Side-chain swaps in a minibinder against molybdopterin synthase

The target was the molybdopterin synthase catalytic subunit from a Rhodobiaceae bacterium.

Target sequence: MIKVQIQKKKFNPQKILKNAEKDKKYGALVSFIGSVREETSNGKIKSLFIEHYENMAEKVIYKTALSAKEKWNLDYCYIIHRYGKLNAGESIVMVITCSKHRKEAYAANQHIIDWLKINAPFWKKEIFENESKWVEQTV

Starting binder sequence: EKIYKVKAGGVEYNLSEKEIKKILKEADKKLSDEAIENLVKELRENSPKARQKLKVFLLFYQLFINQ

Backbone model:
């Protein structure tokens, strides 16, 4: 099963984890949560603004989730990603991968996160007290 | 006519502005002509953000349109 959510509103990682464990008995569940750090290499940030292309975002993310599910034989793959203004400390993205054994859940989770960072249609602007800067993606 | 060199999904593209506009329109049919022209204007100005956007559109085009 694959579920992808692209949304402006905050999400609750604990509720998402509980739902993932509720329906299935997996051998392994791996979760990753990315959050807005207060301190960055560019200084202390107040908030993060995330721009996206709505029509592309869900399709691209769903295809990468499907590819990962097939490659690592996942039983479940859940991806949620926010856009808009996020305050420091708020969750940006959560990726859950579930499989029979831990190796596949870990490998798939890392692959999805790395792929999203490079290829997903999200652009991040760090907002500081006196300025703002678009985050440069390193390839 | 200016040619833009962009690498996406392991493929190197050499695209004119006309080709870029065509790809953008095919990749996202809800994209307005104004949004397309603004992106092309930013590409002429060598915006790193515009180049990353073009790369993402090319990847989407490869995955869903030009297979």
């Amino acid at each position: 099963m694959i579920k992808v959510q692209i949304q402006k509103k905050k999400f609750n990682p604990q509720k998402i984890l509980k739902n993932a464990e509720k329906d299935k008995k997996y051998g392994a569940l791996v979760s990753f949560i990315g959050s807005v750090r207060e301190e960055t290499s560019n200084g202390k940030i107040k908030s993060l603004f995330i721009e996206h292309y709505e029509n592309m975002a869900e399709k691209v993310i769903y295809k990468t989730a499907l590819s990962a599910k097939e490659k690592w034989n996942l039983d479940y793959c859940y991806i949620i990603h926010r856009y808009g203004k996020l305050n420091a400390g708020e969750s940006i993205v959560m990726v859950i991968t579930c499989s029979k054994h831990r190796k596949e859940a870990y490998a798939a989770n890392q692959h999805i996160i790395d792929w999203l960072k490079i290829n997903a249609p999200f652009w991040k602007k760090e907002i500081f007290e006196n300025e703002s800067k678009w985050v440069e993606q390193t390839v | 006519e200016k040619i833009y060199k962009v690498k996406a999904g392991g493929v190197e593209y050499n695209l004119s502005e006309k080709e870029i506009k065509k790809i953008l329109k095919e990749a996202d049919k809800k994209l307005s002509d104004e949004a397309i022209e603004n992106l092309v204007k930013e590409l002429r100005e060598n915006s790193p953000k515009a180049r990353q956007k073009l790369k993402v559109f090319l990847l989407f085009y490869q995955l869903f349109i030009n297979q």

The target-binder complexes were modeled, and every binding outcome drawn from them is a prediction rather than a measurement.

Trial 1. K53R, in the binder's third helix, came out behind the starting design in the prediction. Neither version settled into a reliable position on the target, so there were no contacts to explain why one positive side chain did worse than another. The starting design remained the parent sequence.

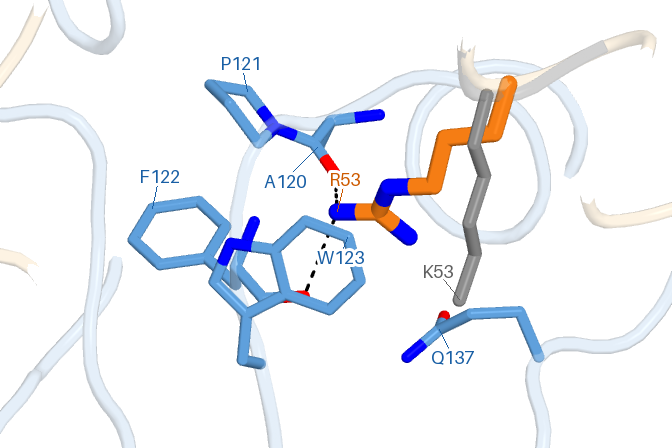
Binder swap K53R near target A120, P121, F122, W123 and Q137, with the old side chain in gray, the new one in orange and target residues in blue. Each close-up shows one of several predicted models, with close polar atoms joined by dashes; the text follows the consensus of the predictions, so the two can differ.

Trial 2. With P48F, computed binding went up. The proline version had no dependable placement, whereas the phenylalanine, also in the third helix, rested against target W123, W134, V135 and E136. Two tryptophans offer a broad surface for an aromatic ring, which proline is too compact to cover, so the new ring probably gave the binder an anchor. P48F was carried into the parent sequence.

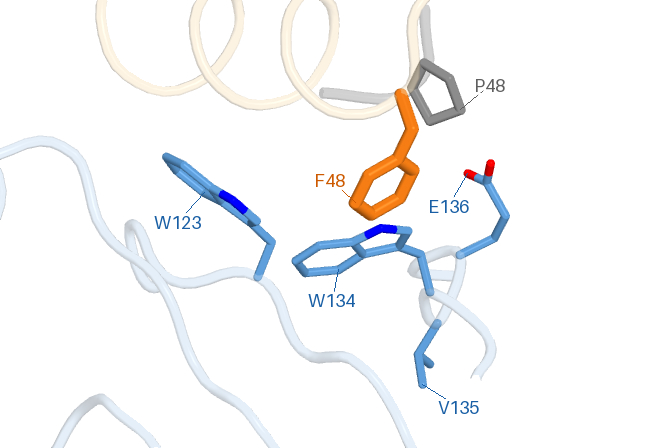
Binder swap P48F beside target W123, W134, V135 and E136.

Trial 3. F48Y+F60Y left computed binding about level. Binder Y48 kept the phenylalanine's neighbors and added a hydrogen bond to the backbone of target V135, while binder Y60 lay on target M56, K59 and V60 just as F60 had. The rings seemed to be doing the work, and the new bond may only have repaid the cost of taking a hydroxyl out of water. Neither swap was kept.

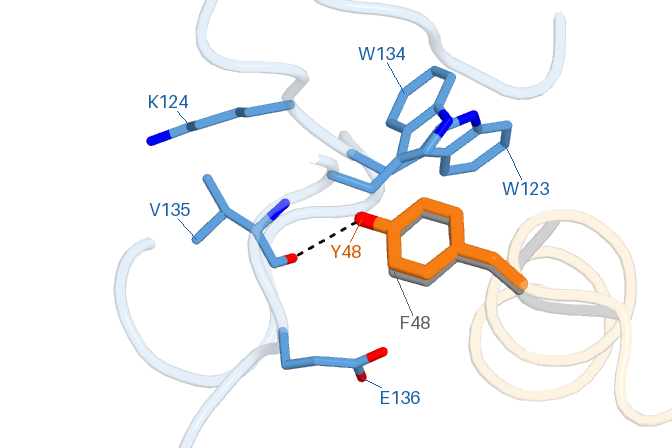
Binder swap F48Y with target W123, K124, W134, V135 and E136.

Trial 4. V56I+L63Q fell behind the parent sequence in the prediction. Binder V56 had touched target M56 and P121, and binder L63 had leaned on target V60 and K63, but the variant could no longer be placed with confidence. Isoleucine might have crowded a snug site, or polar glutamine might have weakened a greasy contact. The two effects could not be separated.

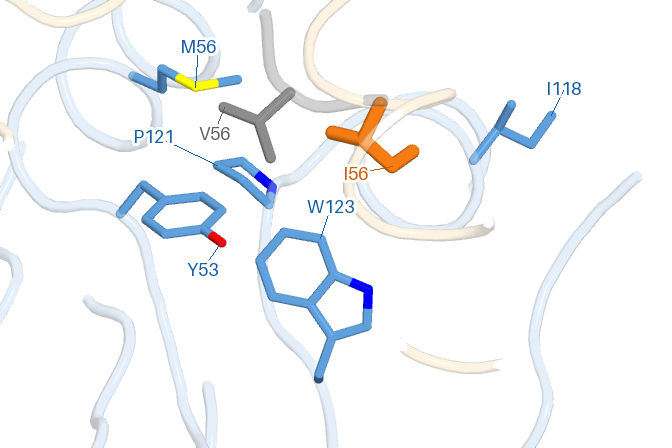
Binder swap V56I among target Y53, M56, I118, P121 and W123.

Trial 5. K55R sent computed binding sharply up. The lysine, in the third helix, had made no lasting contact, while the arginine hydrogen-bonded to the backbone of target A120 and F122 and lay against target Q137. Both residues are positive, so the gain probably came from geometry: arginine's flat guanidinium group can donate hydrogen bonds to several exposed loop carbonyls at once. K55R joined P48F in the parent sequence.

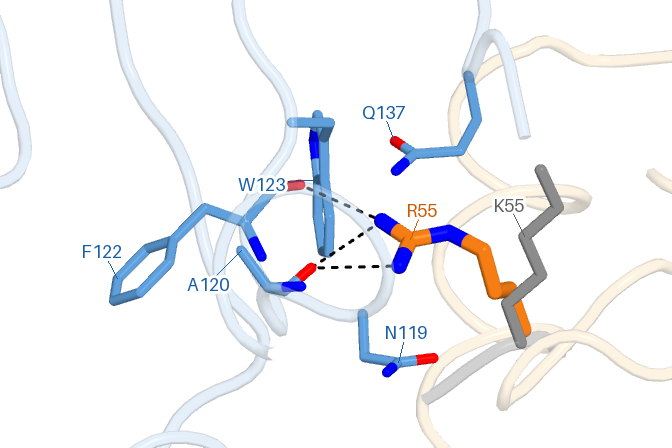
Binder swap K55R with target N119, A120, F122, W123 and Q137.

Trial 6. K7R+F57Y came out far behind in the prediction. In the binder's first strand, R7 reached target V139, where the lysine had held no steady contact. Binder Y57 kept the phenylalanine's packing on target Y53 and M56 and added a hydrogen bond to that Y53. These apparent gains did not explain the drop, and the pair was discarded.

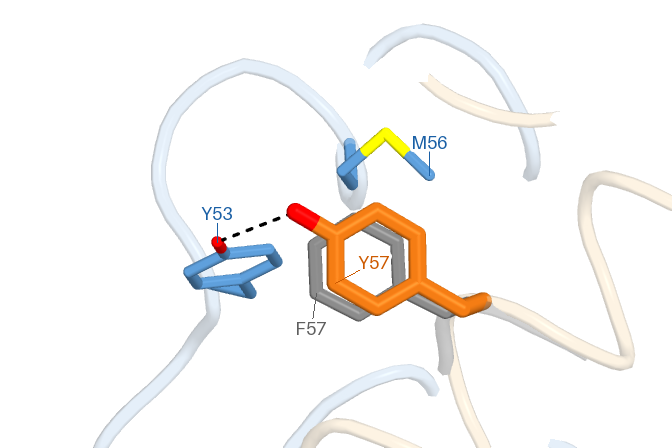
Binder swap F57Y next to target Y53 and M56.

Trial 7. Computed binding rose with F57L+F64Y. Binder L57 covered target Y53 and M56 as the phenylalanine had. Binder Y64 stayed on target K59 and K63, gave up target V60 and gained a hydrogen bond to the backbone of K59. Elsewhere, binder V56 lost target M56, while binder D28, in a loop, came to rest on target Y53 and M56 and hydrogen-bonded to that tyrosine. The smaller leucine may have made room for D28, or the new hydroxyl may have secured the helix end, but neither swap was tested alone. Both entered the parent sequence.

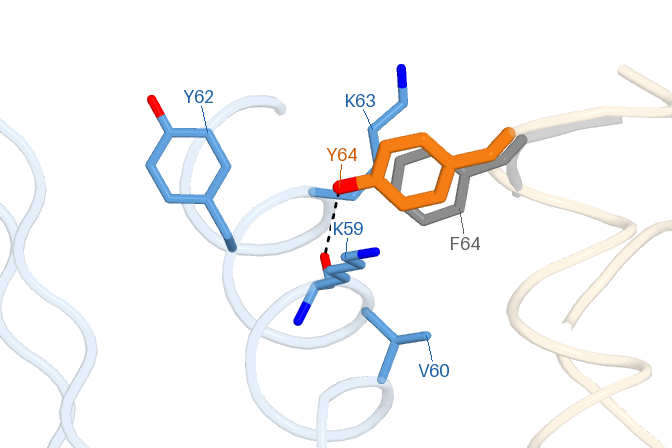
Binder swap F64Y alongside target K59, V60, Y62 and K63.

Trial 8. V11K+Q52N made no real difference to computed binding. Position 11, in the binder's second strand, had no consistent target contact with either residue. Binder N52 still lay on target W123, so a shorter amide appeared able to do the glutamine's job. The parent sequence stayed as it was.

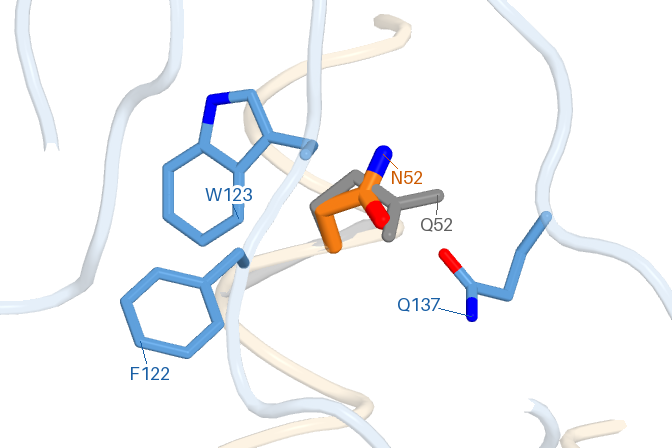
Binder swap Q52N near target F122, W123 and Q137.

Trial 9. R55M drove computed binding far down. The arginine's hydrogen bonds to target A120 and F122 and its contact with target Q137 gave way to a mere brush against A120. Binder D28 also lost its packing on target Y53, and binder F48 came off target V135. Methionine is long but has no side-chain donor, which suggested that this loop needed the arginine's polar tip as well as its reach.

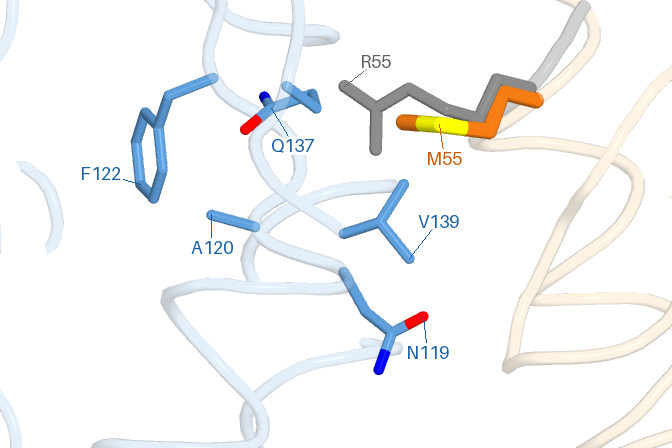
Binder swap R55M with target N119, A120, F122, Q137 and V139.

Trial 10. E45K+F48P landed far behind the parent sequence in the prediction. Binder E45, in the second helix, had not been holding the target, whereas binder F48 had spanned target W123, W134, V135 and E136. The variant had no reliable docked position. Since this reversed the swap from trial 2, losing the ring was the likelier cause, although the charge reversal could have contributed.

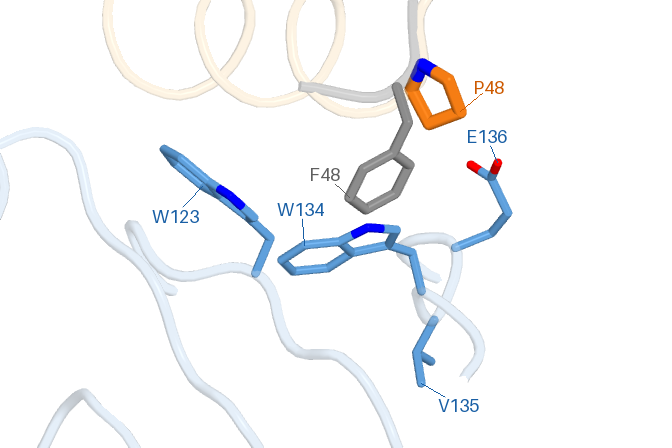
Binder swap F48P by target W123, W134, V135 and E136.

Trial 11. Computed binding went down with K53W. The tryptophan touched target Y53 and W123, the same residues the binder's lysine had lain against, so the contacts gave no clear reason. A rigid double ring may have fitted between these aromatics less comfortably than a flexible chain. The lysine was retained.

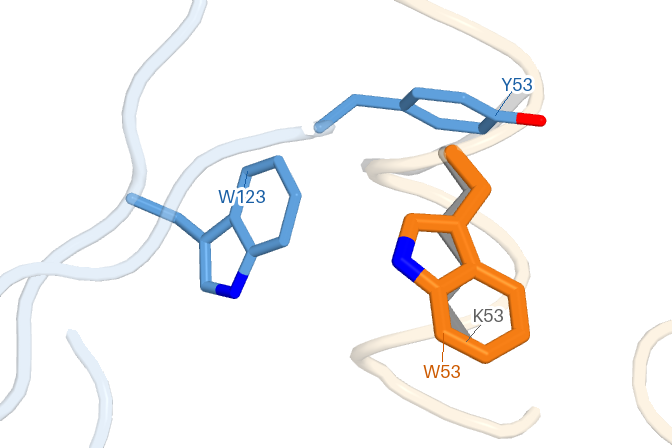
Binder swap K53W with target Y53 and W123.

Trial 12. L57A finished roughly even with the parent sequence in the prediction. The alanine only grazed target Y53 and M56, where the leucine had packed, and binder L59 lost its contacts with target V60 and W115. That this cost so little was not explained by the contacts, but it suggested that bulk at binder position 57 was dispensable. The swap was not adopted.

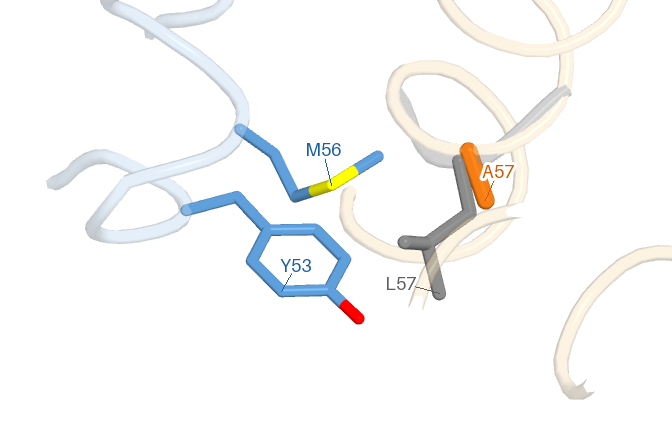
Binder swap L57A beside target Y53 and M56.

Trial 13. After I23V, computed binding was essentially unchanged. Neither residue at this position in the binder's first helix made steady contact with the target, and trimming one carbon there presumably left the binding face alone. The parent sequence kept its isoleucine.

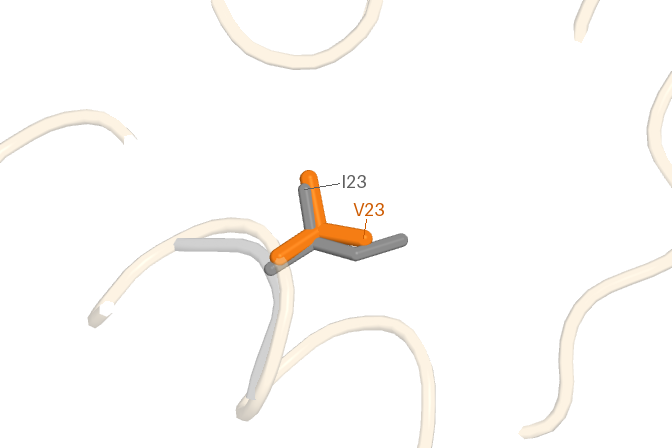
Binder swap I23V, with no target residue close enough to be drawn.

Trial 14. G9Y+Q52V came out a long way behind in the prediction. Binder Y9, in a loop, kept the glycine's backbone hydrogen bond to target N119 and added packing on target W115. Binder V52 stayed on target W123, and binder K49 and V56 picked up target W123 and M56, respectively. However, binder R55 lost both its bond to target F122 and its contact with target Q137, and binder D28 lost its packing on target Y53. Either a large ring in the loop or a beta-branched residue in the helix could have shifted the binder, and the new packing apparently did not make up for disturbing the arginine.

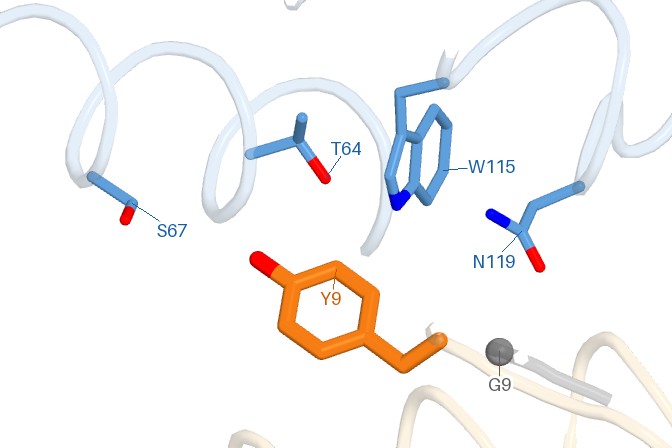
Binder swap G9Y with target T64, S67, W115 and N119.

Trial 15. L59F+F60M brought a steep fall in computed binding. Binder L59 had sat on target V60 and W115, and binder F60 on target M56, K59 and V60, but the variant had no trustworthy placement. Both new residues were still hydrophobic, so shape probably mattered on this helical surface. Whether the added ring or the removed one did more harm remained open.

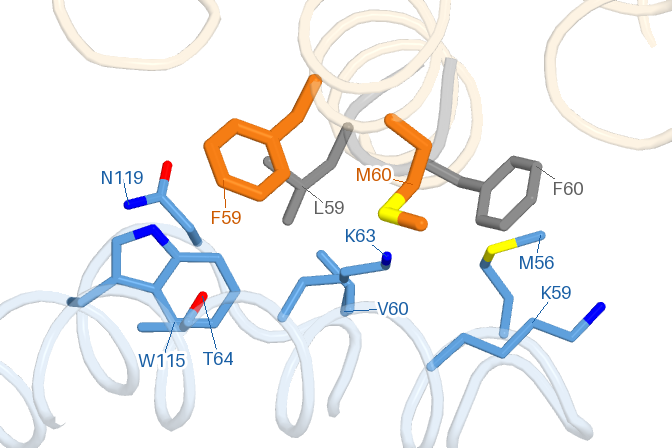
Binder swaps L59F+F60M against target M56, K59, V60, K63, T64, W115 and N119.

Trial 16. R55S put the design far behind in the prediction. Serine held none of the arginine's contacts with target A120, F122 and Q137, and binder F48 again lost target V135. A hydroxyl can donate a hydrogen bond, but this one was probably too close to the helix to reach the loop. Taken with lysine and methionine, it pointed to a need for both length and a group with several donors.

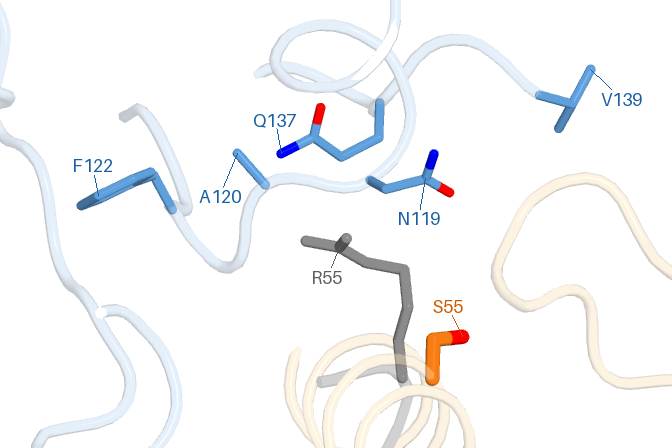
Binder swap R55S near target N119, A120, F122, Q137 and V139.

Trial 17. With F48Y+L63Y, computed binding dropped heavily. Binder Y63 kept the leucine's contacts with target V60 and K63 and hydrogen-bonded to target W115. Binder Y48 stayed on target W123 and E136 but left W134 and V135 for Q137, bonding to its backbone. Binder K49 moved from target W134 to W123, and two links broke: the backbone bond from binder G9 to target N119, and the salt bridge from binder R51 to target E136. F48Y had been tolerated in trial 3, so the bulkier Y63 may have displaced the helix, though that earlier trial had a different parent sequence and partner swap.

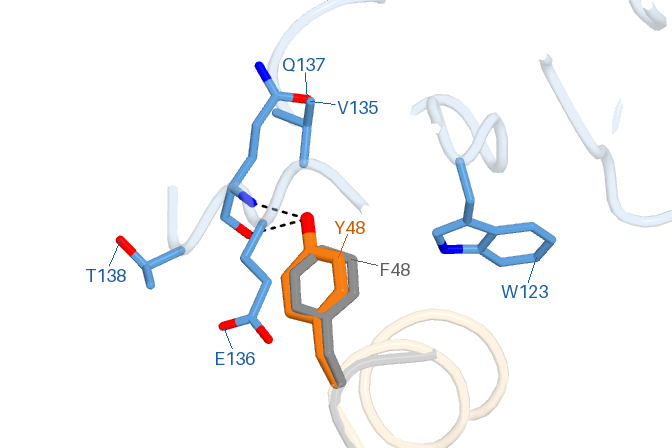
Binder swap F48Y with target W123, V135, E136, Q137 and T138.

Trial 18. K53I neither raised nor lowered computed binding appreciably. The isoleucine kept the lysine's contact with target Y53 but not the one with target W123. The positive charge therefore seemed unnecessary, and a moderately sized aliphatic chain served about as well. The parent sequence was left unchanged.

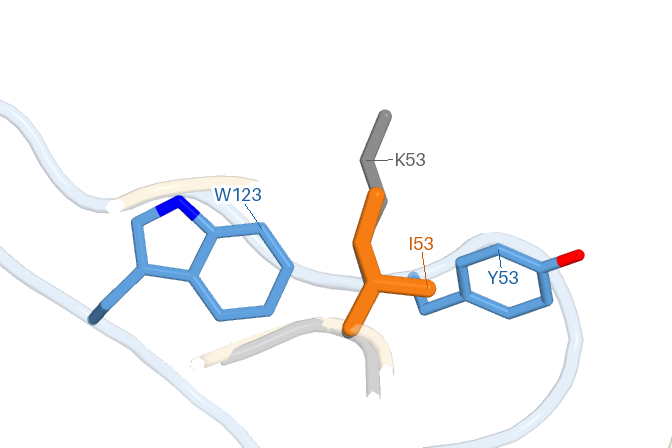
Binder swap K53I next to target Y53 and W123.

Trial 19. G10S+L57D ended far behind the parent sequence in the prediction. Binder loop position 10 went from skimming target N119 to skimming target I118. Binder D57 hardly reached target M56 and no longer packed on target Y53, while binder D28 lost its hydrogen bond to Y53 and its packing on both residues. Alanine had been tolerated at 57, so lost bulk alone was an unlikely cause. A negative charge beside a nonpolar patch, possibly repelling D28, was more plausible, though replacing the loop glycine could also have hurt.

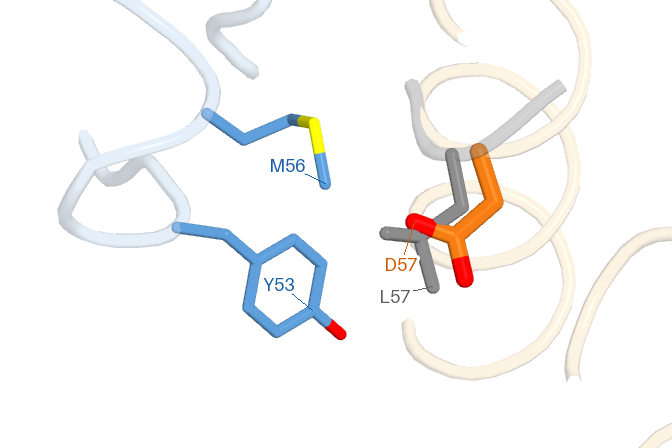
Binder swap L57D with target Y53 and M56.

The best design overall was the parent sequence from trial 7, carrying P48F+K55R+F57L+F64Y. It came out far ahead of the starting design in the prediction and had a confidently modeled interface.

Final binder sequence: EKIYKVKAGGVEYNLSEKEIKKILKEADKKLSDEAIENLVKELRENSFKARQKLRVLLLFYQLYINQ

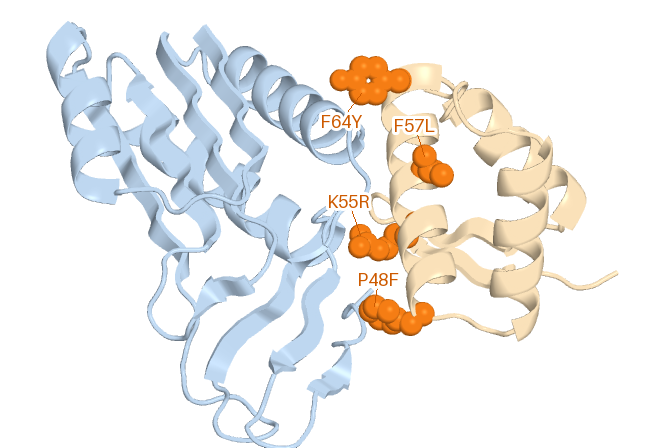
The whole final complex, with the target in pale blue, the binder in pale orange and the side chains that differ from the start as orange spheres.

For this target, the predictions favored a binder that made most of its contacts through the third helix, with two positions standing out. Binder position 48 wanted an aromatic ring against target W123 and W134, with phenylalanine the safest choice. Position 55 wanted arginine, bonded to the backbone of target A120 and F122; lysine, methionine and serine all did far worse.

Further along, the favored design laid binder V56 on target Y53 and P121, and L59, F60 and L63 on the helical surface around target V60. Binder Y64 added a bond to the backbone of target K59. Leucine or alanine suited position 57, and lysine or isoleucine suited position 53. Around the edges, binder G9 hydrogen-bonded to target N119 and binder D28 to target Y53, while binder K49 and R51 formed salt bridges with target E51 and E136, respectively.

The predictions argued against proline at binder position 48 and tryptophan at 53. On the weaker evidence of paired swaps, they also discouraged aspartate or tyrosine at 57, replacing the glycines at 9 and 10, and reshaping the residues at 56, 59 and 63. Extra contacts did not reliably raise computed binding, least of all when the ring at 48 or the arginine at 55 lost part of its hold.